The target was FMN reductase from Beutenbergiaceae.

Target sequence: MSVVVLSGNPRVGSRTSAVALELARALVAAGVPGGAGDPAGDGEIVAVELADLAGEVLTGGAATTAAREVVAGASLLVVATPVYKGAYTGLLKAFLDTYAEGELGGVPTVALVIAGKDGHLHAGETHLRPVLLEVGAALPAPALALPQRLVGEHAGVLEEWVGRYGALLTASSRAVTSPVAVPA

Starting minibinder: NEIIEEIKRKMDSAPNFREFFEDYFVDVRDAIKAAGIDKNSPERKRIMDEHEELFDRKYDEYERRQ

Computed backbone of the complex, before any changes:
Amino acid sequence: MSVVVLSGNPRVGSRTSAVALELARALVAAGVPGGAGDPAGDGEIVAVELADLAGEVLTGGAATTAAREVVAGASLLVVATPVYKGAYTGLLKAFLDTYAEGELGGVPTVALVIAGKDGHLHAGETHLRPVLLEVGAALPAPALALPQRLVGEHAGVLEEWVGRYGALLTASSRAVTSPVAVPA
Amino acid sequence: NEIIEEIKRKMDSAPNFREFFEDYFVDVRDAIKAAGIDKNSPERKRIMDEHEELFDRKYDEYERRQ
Repeated sequence: MSVVVLSGNPRVGSRTSAVALELARALVAAGVPGGAGDPAGDGEIVAVELADLAGEVLTGGAATTAAREVVAGASLLVVATPVYKGAYTGLLKAFLDTYAEGELGGVPTVALVIAGKDGHLHAGETHLRPVLLEVGAALPAPALALPQRLVGEHAGVLEEWVGRYGALLTASSRAVTSPVAVPA
Repeated sequence: NEIIEEIKRKMDSAPNFREFFEDYFVDVRDAIKAAGIDKNSPERKRIMDEHEELFDRKYDEYERRQ
């Protein structure tokens, strides 16, 4: 199982992806399994850029199917999006719509939103969380909401959030990566 | 200064506002640093306040267009 970053930004290599990777690395450093040298993890963070799938996500394709499997198999999932229209990108919604109700099976998930307006900083909680819960993600921590104006100076925001919720996400992620002994 | 005014002109004429929105404040802060403006100075604060106002106006214009 891997720590997975899912970016809904329609641009490959976006600031959304970069911040999400920084958050994932900070969570691994705080104890979330799945970093390099961790026997419970694959040894790296996997990035899924939905911009690469924009041509096929609505019709289904091999790359979309592979991405769905990577995301569903995460020990920790970071779902990151710019706030579009007060919520999230249509691209992210199109990808999430490929999952059946509950299909993510309780994958521990962090919602991360980057908002151009302070009035949209609530979008992670009010709009993204309900969709992620519907497809079966578990969201034990509040969404991380980052104002666009702080991108590039956001290290303190990430540190504070990880300080508050890192232990909770570590426990949640360990619960899905631990082998379950079933007596015969 | 000239670098900061160049960013303002690019914002006003940008054909792809999504790219400029994502990079905008990083570019502003890089220009401030390149100009030798101290990060704790009143001048930095004025520049950042001006760019926040410009960003907000352009972001609202972009959102109204879809």

All structures and binding changes here were computational predictions, and none was measured.

## Candidate 1: position 22

Binder glutamate 22, in helix 2, was changed to isoleucine. It had formed a hydrogen bond with target Asn9, a salt bridge with Arg11 and, through its own backbone, a hydrogen bond with Gln148.

The variant's predicted affinity sank far below that of the starting design, which remained the reference. No reliable binding pose emerged. The stiff, branched isoleucine probably fitted this polar site poorly, and nothing replaced the lost side-chain bonds.

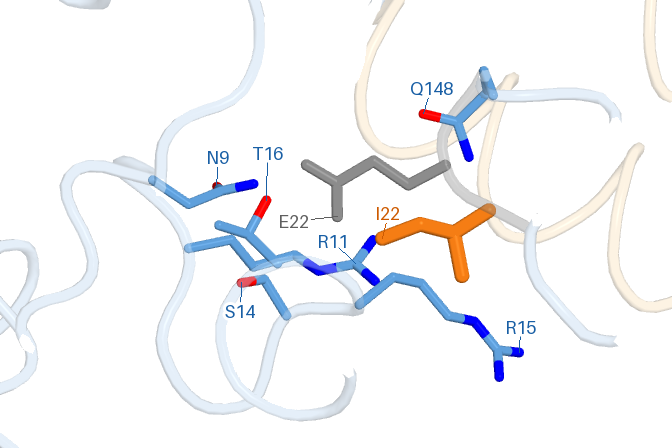
Glutamate 22 to isoleucine is overlaid on the earlier pose near target Asn9, Arg11 and Gln148, with the old side chain gray, the new one orange and target residues blue. Each close-up shows one of several predicted models, with close polar atoms joined by dashes; some don't hold up in repeat predictions, and the text doesn't count them.

## Candidate 2: positions 21 and 55

Phenylalanine 21 became glutamate and phenylalanine 55 became tyrosine. The former had grazed target Gln148, while the latter, in helix 3, had rested against Gly116 and Gln148.

This binder outperformed the reference in modelled binding and replaced it. Both positions kept their contacts. Elsewhere, binder Glu22 gained packing and a hydrogen bond to the backbone of target Arg15, and Glu63 gained a salt bridge to target Lys85, while Gln66 lost its backbone bond to that lysine. A subtle reseating may have helped, but neither mutation could be credited alone.

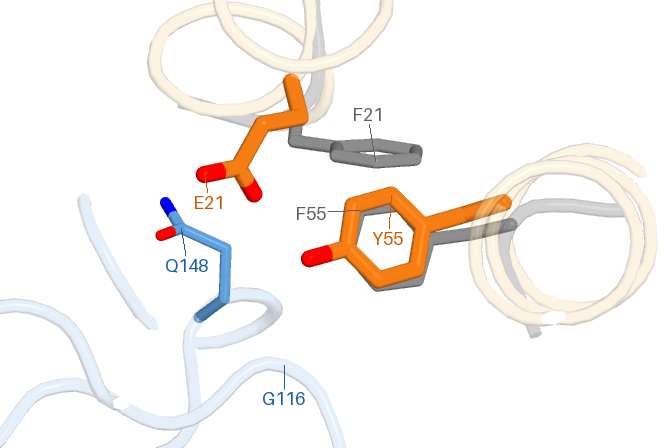
Phenylalanine 21 to glutamate and phenylalanine 55 to tyrosine are shown with target Gly116 and Gln148.

## Candidate 3: positions 19, 23, 29 and 55

The mutations were glutamate 19 to arginine, aspartate 23 to asparagine, arginine 29 to histidine and tyrosine 55 to glutamate. Glu19's backbone had bonded to target Arg11, Asp23 had paired with Arg15, and Tyr55 had covered Gly116 and Gln148. Arg29 had hydrogen-bonded to the backbone of target Arg149 and Val151 and formed a salt bridge with Glu153.

Predicted binding was severely impaired, and the reference stayed. The complex had no dependable pose. Removing salt-bridge partners and an aromatic ring, while adding positive charge near target Arg11, offered several inseparable explanations.

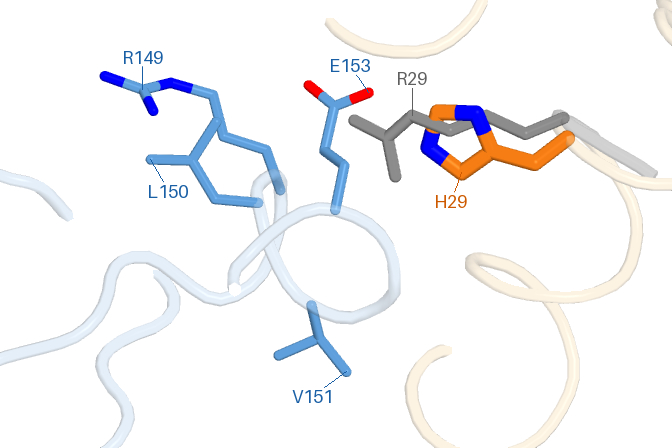
Arginine 29 to histidine is overlaid on the earlier pose beside target Arg149, Val151 and Glu153.

## Candidate 4: positions 63 and 66

Glutamate 63 became arginine and the terminal glutamine 66 became glutamate. Glu63 had formed a salt bridge with target Lys85, which Gln66 had only brushed.

The computed effect on binding was strongly negative, so both were dropped. Arg63 found no lasting contact, and Glu66 lay against Lys85 without a salt bridge. Charge reversal beside the lysine was the likely cause, though it was not tested alone.

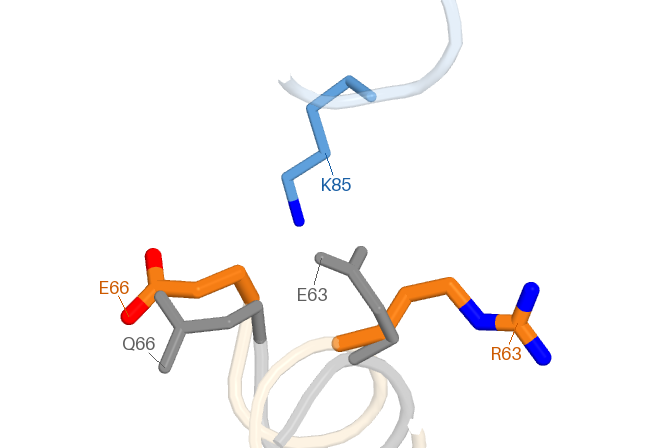
Glutamate 63 to arginine and glutamine 66 to glutamate are shown with target Lys85.

## Candidate 5: positions 25 and 52

Phenylalanine 25 became leucine and glutamate 52 became aspartate. Phe25 had leaned on target Arg149, and Glu52 had touched it lightly.

The pair was predicted to disfavor complex formation strongly and was discarded. The binder could not be placed reliably. Aromatic faces suit arginine's flat, charged end, so losing the ring may have mattered, although the shorter acid could also have contributed.

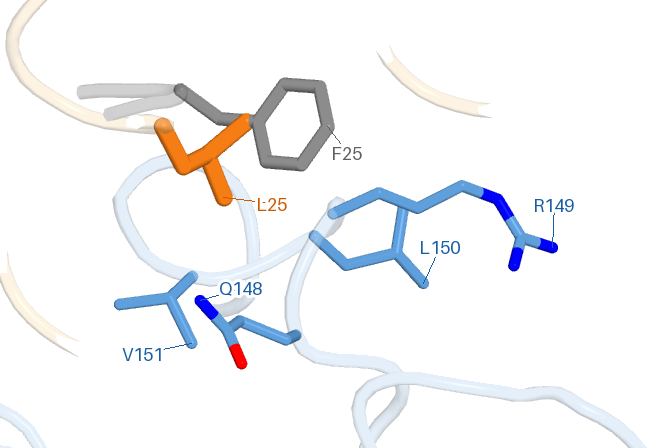
Phenylalanine 25 to leucine is shown near target Gln148, Arg149, Leu150 and Val151.

## Candidate 6: position 20

Phenylalanine 20, in helix 2 and without a steady target contact, became valine.

The variant's predicted affinity rose above the reference, and it became the new reference. Val20 made no steady contact either, so the interface did not explain the gain. Altered packing within the binder was one possibility.

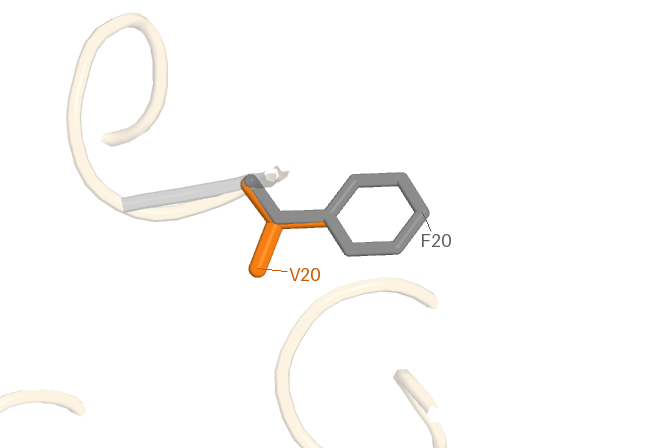
Phenylalanine 20 to valine is shown with no target residue close enough to draw.

## Candidate 7: positions 22 and 29

Glutamate 22 and arginine 29 both became leucine. Glu22 had engaged target Asn9, Arg11, Ser14, Arg15 and Gln148, and Arg29 had held Arg149, Val151 and Glu153.

This binder fell far short of the reference in modelled binding and was set aside. Its pose was uncertain. Leucine side chains offer neither charge nor hydrogen bonds, so the pair probably loosened helix 2 at both sites.

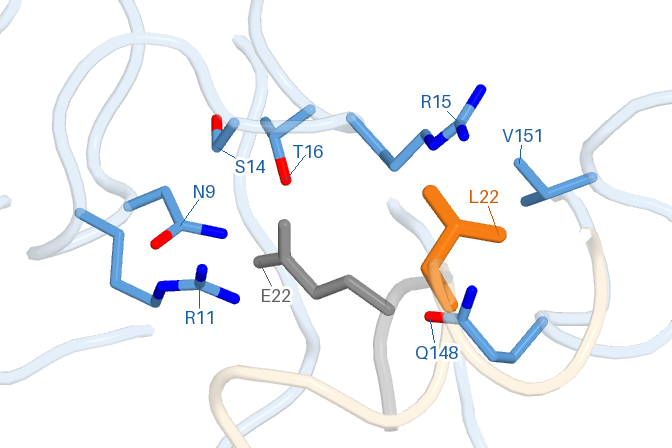
Glutamate 22 to leucine is overlaid on the earlier pose near target Asn9, Arg11, Arg15 and Gln148.

## Candidate 8: positions 21, 22, 29 and 44

The mutations were glutamate 21 to glutamine, glutamate 22 to alanine, arginine 29 to methionine and arginine 44 to tyrosine. Glu21 had skimmed target Gln148, Glu22 had bonded to Asn9, Arg11 and Arg15, and both arginines had paired with Glu153.

Binding was predicted to be heavily impaired, and the reference was kept. No convincing pose was found. Alanine was probably too small to reach Glu22's partners, and target Glu153 was left without either arginine, but the individual costs were unresolved.

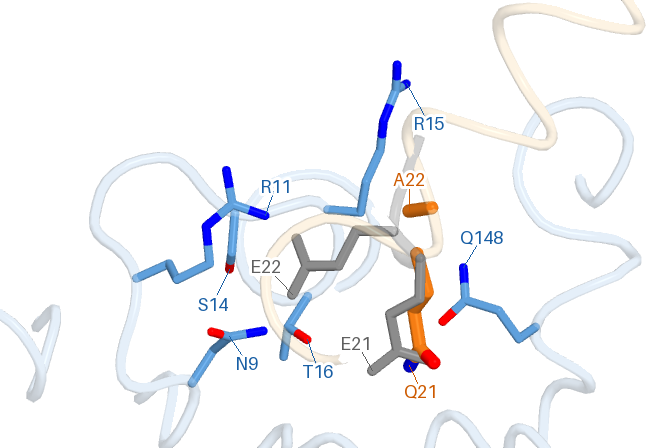
Glutamate 22 to alanine and glutamate 21 to glutamine are overlaid on the earlier pose near target Asn9, Arg11, Arg15 and Gln148.

## Candidate 9: positions 29 and 56

Arginine 29 became lysine and aspartate 56 became proline. Arg29 had bound target Glu153 and the backbone of Arg149 and Val151, while Asp56 had sat at the fringe of Gly116 and Lys117.

The modelled effect on binding was sharply negative, and neither was retained. The pose was unreliable. Proline may have disrupted helix 3, and lysine, though still positive, lacks arginine's broad hydrogen-bonding head.

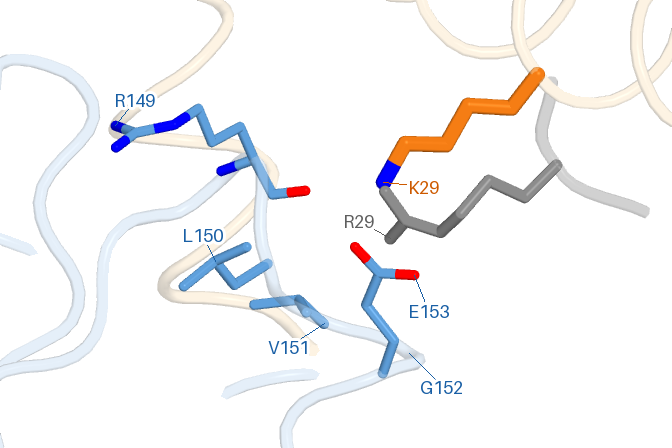
Arginine 29 to lysine is overlaid on the earlier pose beside target Arg149, Val151 and Glu153.

## Candidate 10: position 51

Histidine 51, in helix 3 with no persistent target contact, became phenylalanine.

The mutation likely disfavored complex formation, according to the prediction, and was dropped. Phe51 also stayed clear of the target, but binder Tyr55, a turn away, lost its packing against target Gln148. The larger ring may have nudged that neighbor.

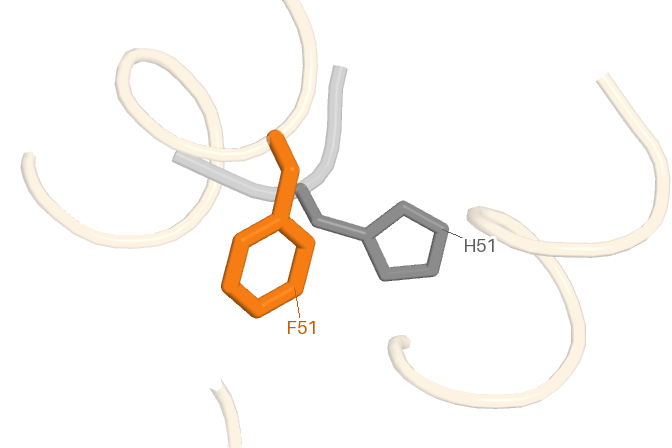
Histidine 51 to phenylalanine is shown with no target residue within drawing range.

## Candidate 11: positions 3, 24, 32 and 44

The mutations were isoleucine 3 to glutamine, tyrosine 24 to phenylalanine, isoleucine 32 to alanine and arginine 44 to tyrosine. Only Arg44, in helix 3, had a steady target contact, its salt bridge with Glu153.

The variant's expected affinity climbed above the reference, and all four were carried forward. Tyr44 merely grazed Glu153, and the others stayed off the interface. The contacts did not account for the gain, but Arg44's salt bridge appeared dispensable while binder Arg29 still paired with Glu153.

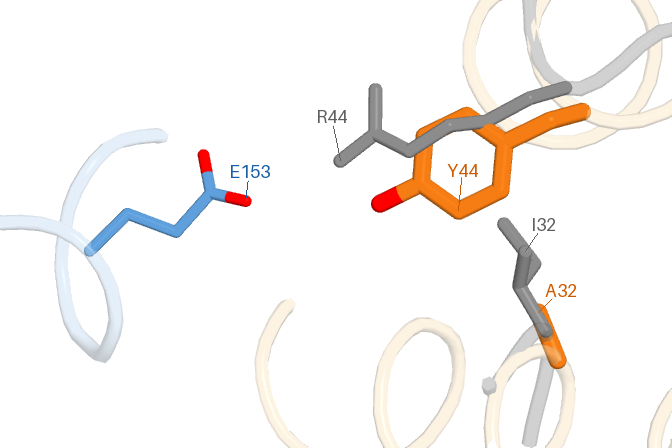
Arginine 44 to tyrosine and isoleucine 32 to alanine are shown with target Glu153.

## Candidate 12: positions 26, 29, 59 and 60

The mutations were valine 26 to tryptophan, arginine 29 to leucine, tyrosine 59 to tryptophan and aspartate 60 to arginine. Val26 had nestled against target Arg15 and Val151, and Arg29 had bound Arg149, Val151 and Glu153. Tyr59 had lain over Gly116 and Lys117, and Asp60 had paired with Lys117.

This binder greatly underperformed the reference in predicted binding and was not kept. It settled into no trustworthy pose. Crowding by the tryptophans, loss of Arg29's bonds and repulsion from target Lys117 were all plausible causes.

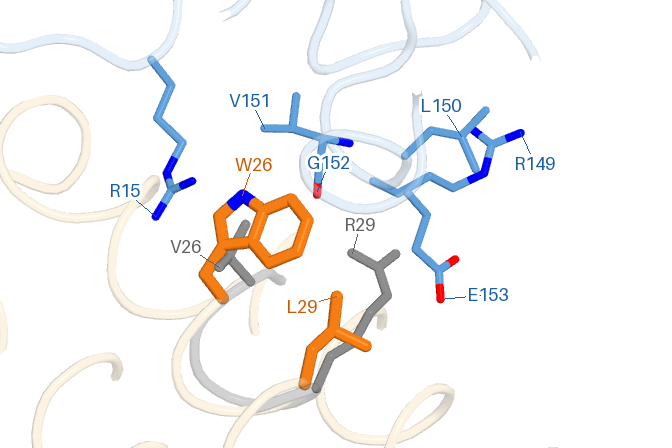
Valine 26 to tryptophan and arginine 29 to leucine are overlaid on the earlier pose near target Arg15, Arg149, Val151 and Glu153.

## Candidate 13: positions 16 and 22

Asparagine 16, in a loop without steady target contact, became aspartate, and glutamate 22 became methionine. In this reference Glu22 had hydrogen-bonded to target Asn9, Arg15 and Gln148 and lain against Ser14 and Arg15.

Computed binding was essentially unchanged, so the reference stood. Met22 traded those bonds for packing on target Arg11 and Ser14, and Asp16 formed a salt bridge with Arg11. Binder Arg18 and Glu52 also gained packing, on target Arg11 and Arg149 respectively. Methionine's flexibility and the new salt bridge may together have offset the losses.

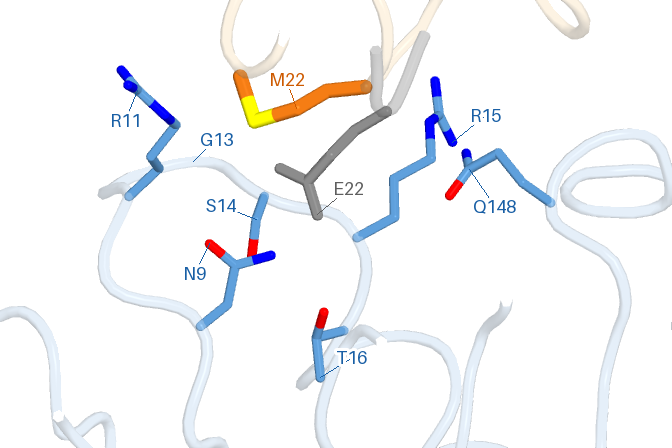
Glutamate 22 to methionine is shown among target Asn9, Arg11, Ser14, Arg15 and Gln148.

## Candidate 14: position 25

Phenylalanine 25, which had rested on target Arg149, became tyrosine.

The predicted effect on binding was about neutral, and Phe25 was retained. Tyr25 kept the Arg149 contact and also reached target Gln148. The shared ring probably did the useful work, with the hydroxyl adding little.

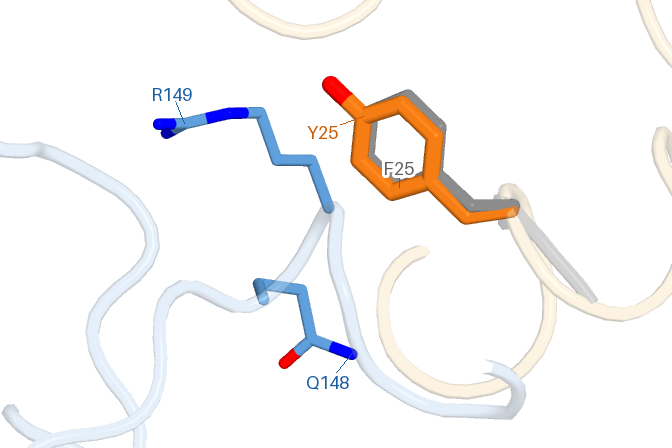
Phenylalanine 25 to tyrosine is shown with target Gln148 and Arg149.

## Candidate 15: positions 22, 29, 52 and 55

The mutations were glutamate 22 to methionine, arginine 29 to lysine, glutamate 52 to alanine and tyrosine 55 to serine. Glu22 had bonded to target Asn9, Arg15 and Gln148, and Arg29 to Arg149, Val151 and Glu153. Glu52 had brushed Arg149, and Tyr55 had covered Gly116 and Gln148.

The set was predicted to disfavor complex formation strongly, leaving the reference in place. Lys29 kept arginine's partners, Met22 sat against target Arg15, Pro82, Ile114, Gln148 and Val151, and Ala52 lost contact. Ser55 only skimmed Gln148, and binder Tyr59 came off target Gly116. New contacts from binder Arg18, Glu19 and Glu21 did not compensate. Lost aromatic packing along helix 3 probably contributed, as may the loss of Glu22's bonds without Asp16 present.

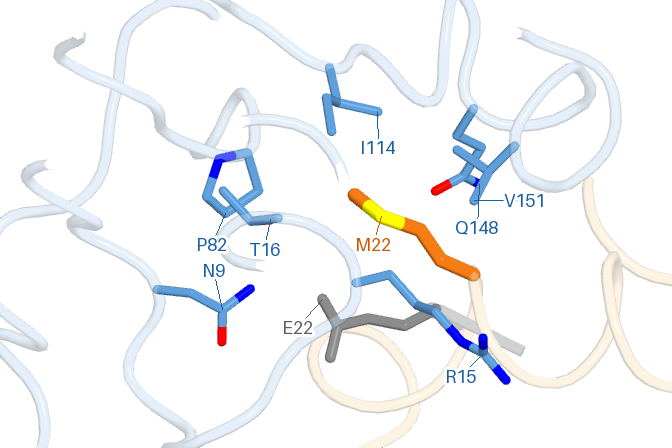
Glutamate 22 to methionine is shown among target Asn9, Arg15, Pro82, Ile114, Gln148 and Val151.

## The final design

Candidate 11 was the best overall, including the mutations inherited from candidates 2 and 6. It was predicted to bind far better than the starting design, with a confidently modelled interface.

Final sequence: NEQIEEIKRKMDSAPNFREVEEDFFVDVRDAAKAAGIDKNSPEYKRIMDEHEELYDRKYDEYERRQ

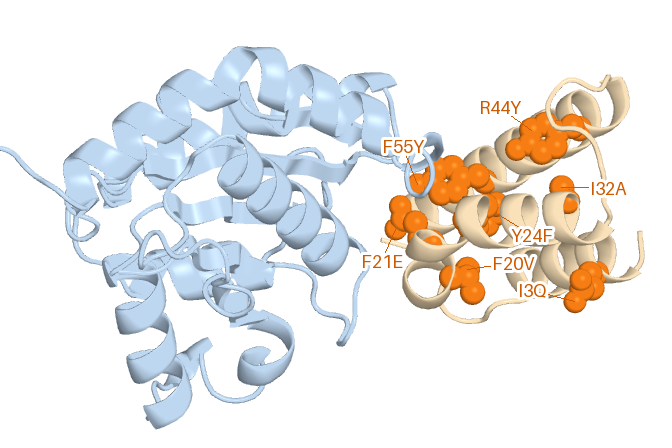
The final complex is shown with the target pale blue, the binder pale orange and side chains that differ from the start as orange spheres.

## What this target wanted

On binder helix 2, the predictions favored glutamate at 22 for target Asn9 and the Arg15 backbone, an acid at 23 for Arg15, and arginine at 29 for Glu153 and the nearby backbone. Methionine at 22 broke even only alongside Asp16. Phenylalanine or tyrosine suited position 25 against target Arg149, while Val26 met Arg15 and Val151, and Arg18 met Tyr84.

On helix 3, they favored aromatic rings at 55 and 59 over target Gly116, with acids at 60 and 63 facing Lys117 and Lys85. Much of this rested on contacts and combined mutations, whereas the gains came largely from positions with little or no target contact.

The predictions argued against isoleucine at 22 and phenylalanine at 51. Less directly, they warned against replacing Arg29, removing the rings at 25 or 55, enlarging Val26, putting proline in helix 3 or setting positive charges opposite the target's lysines.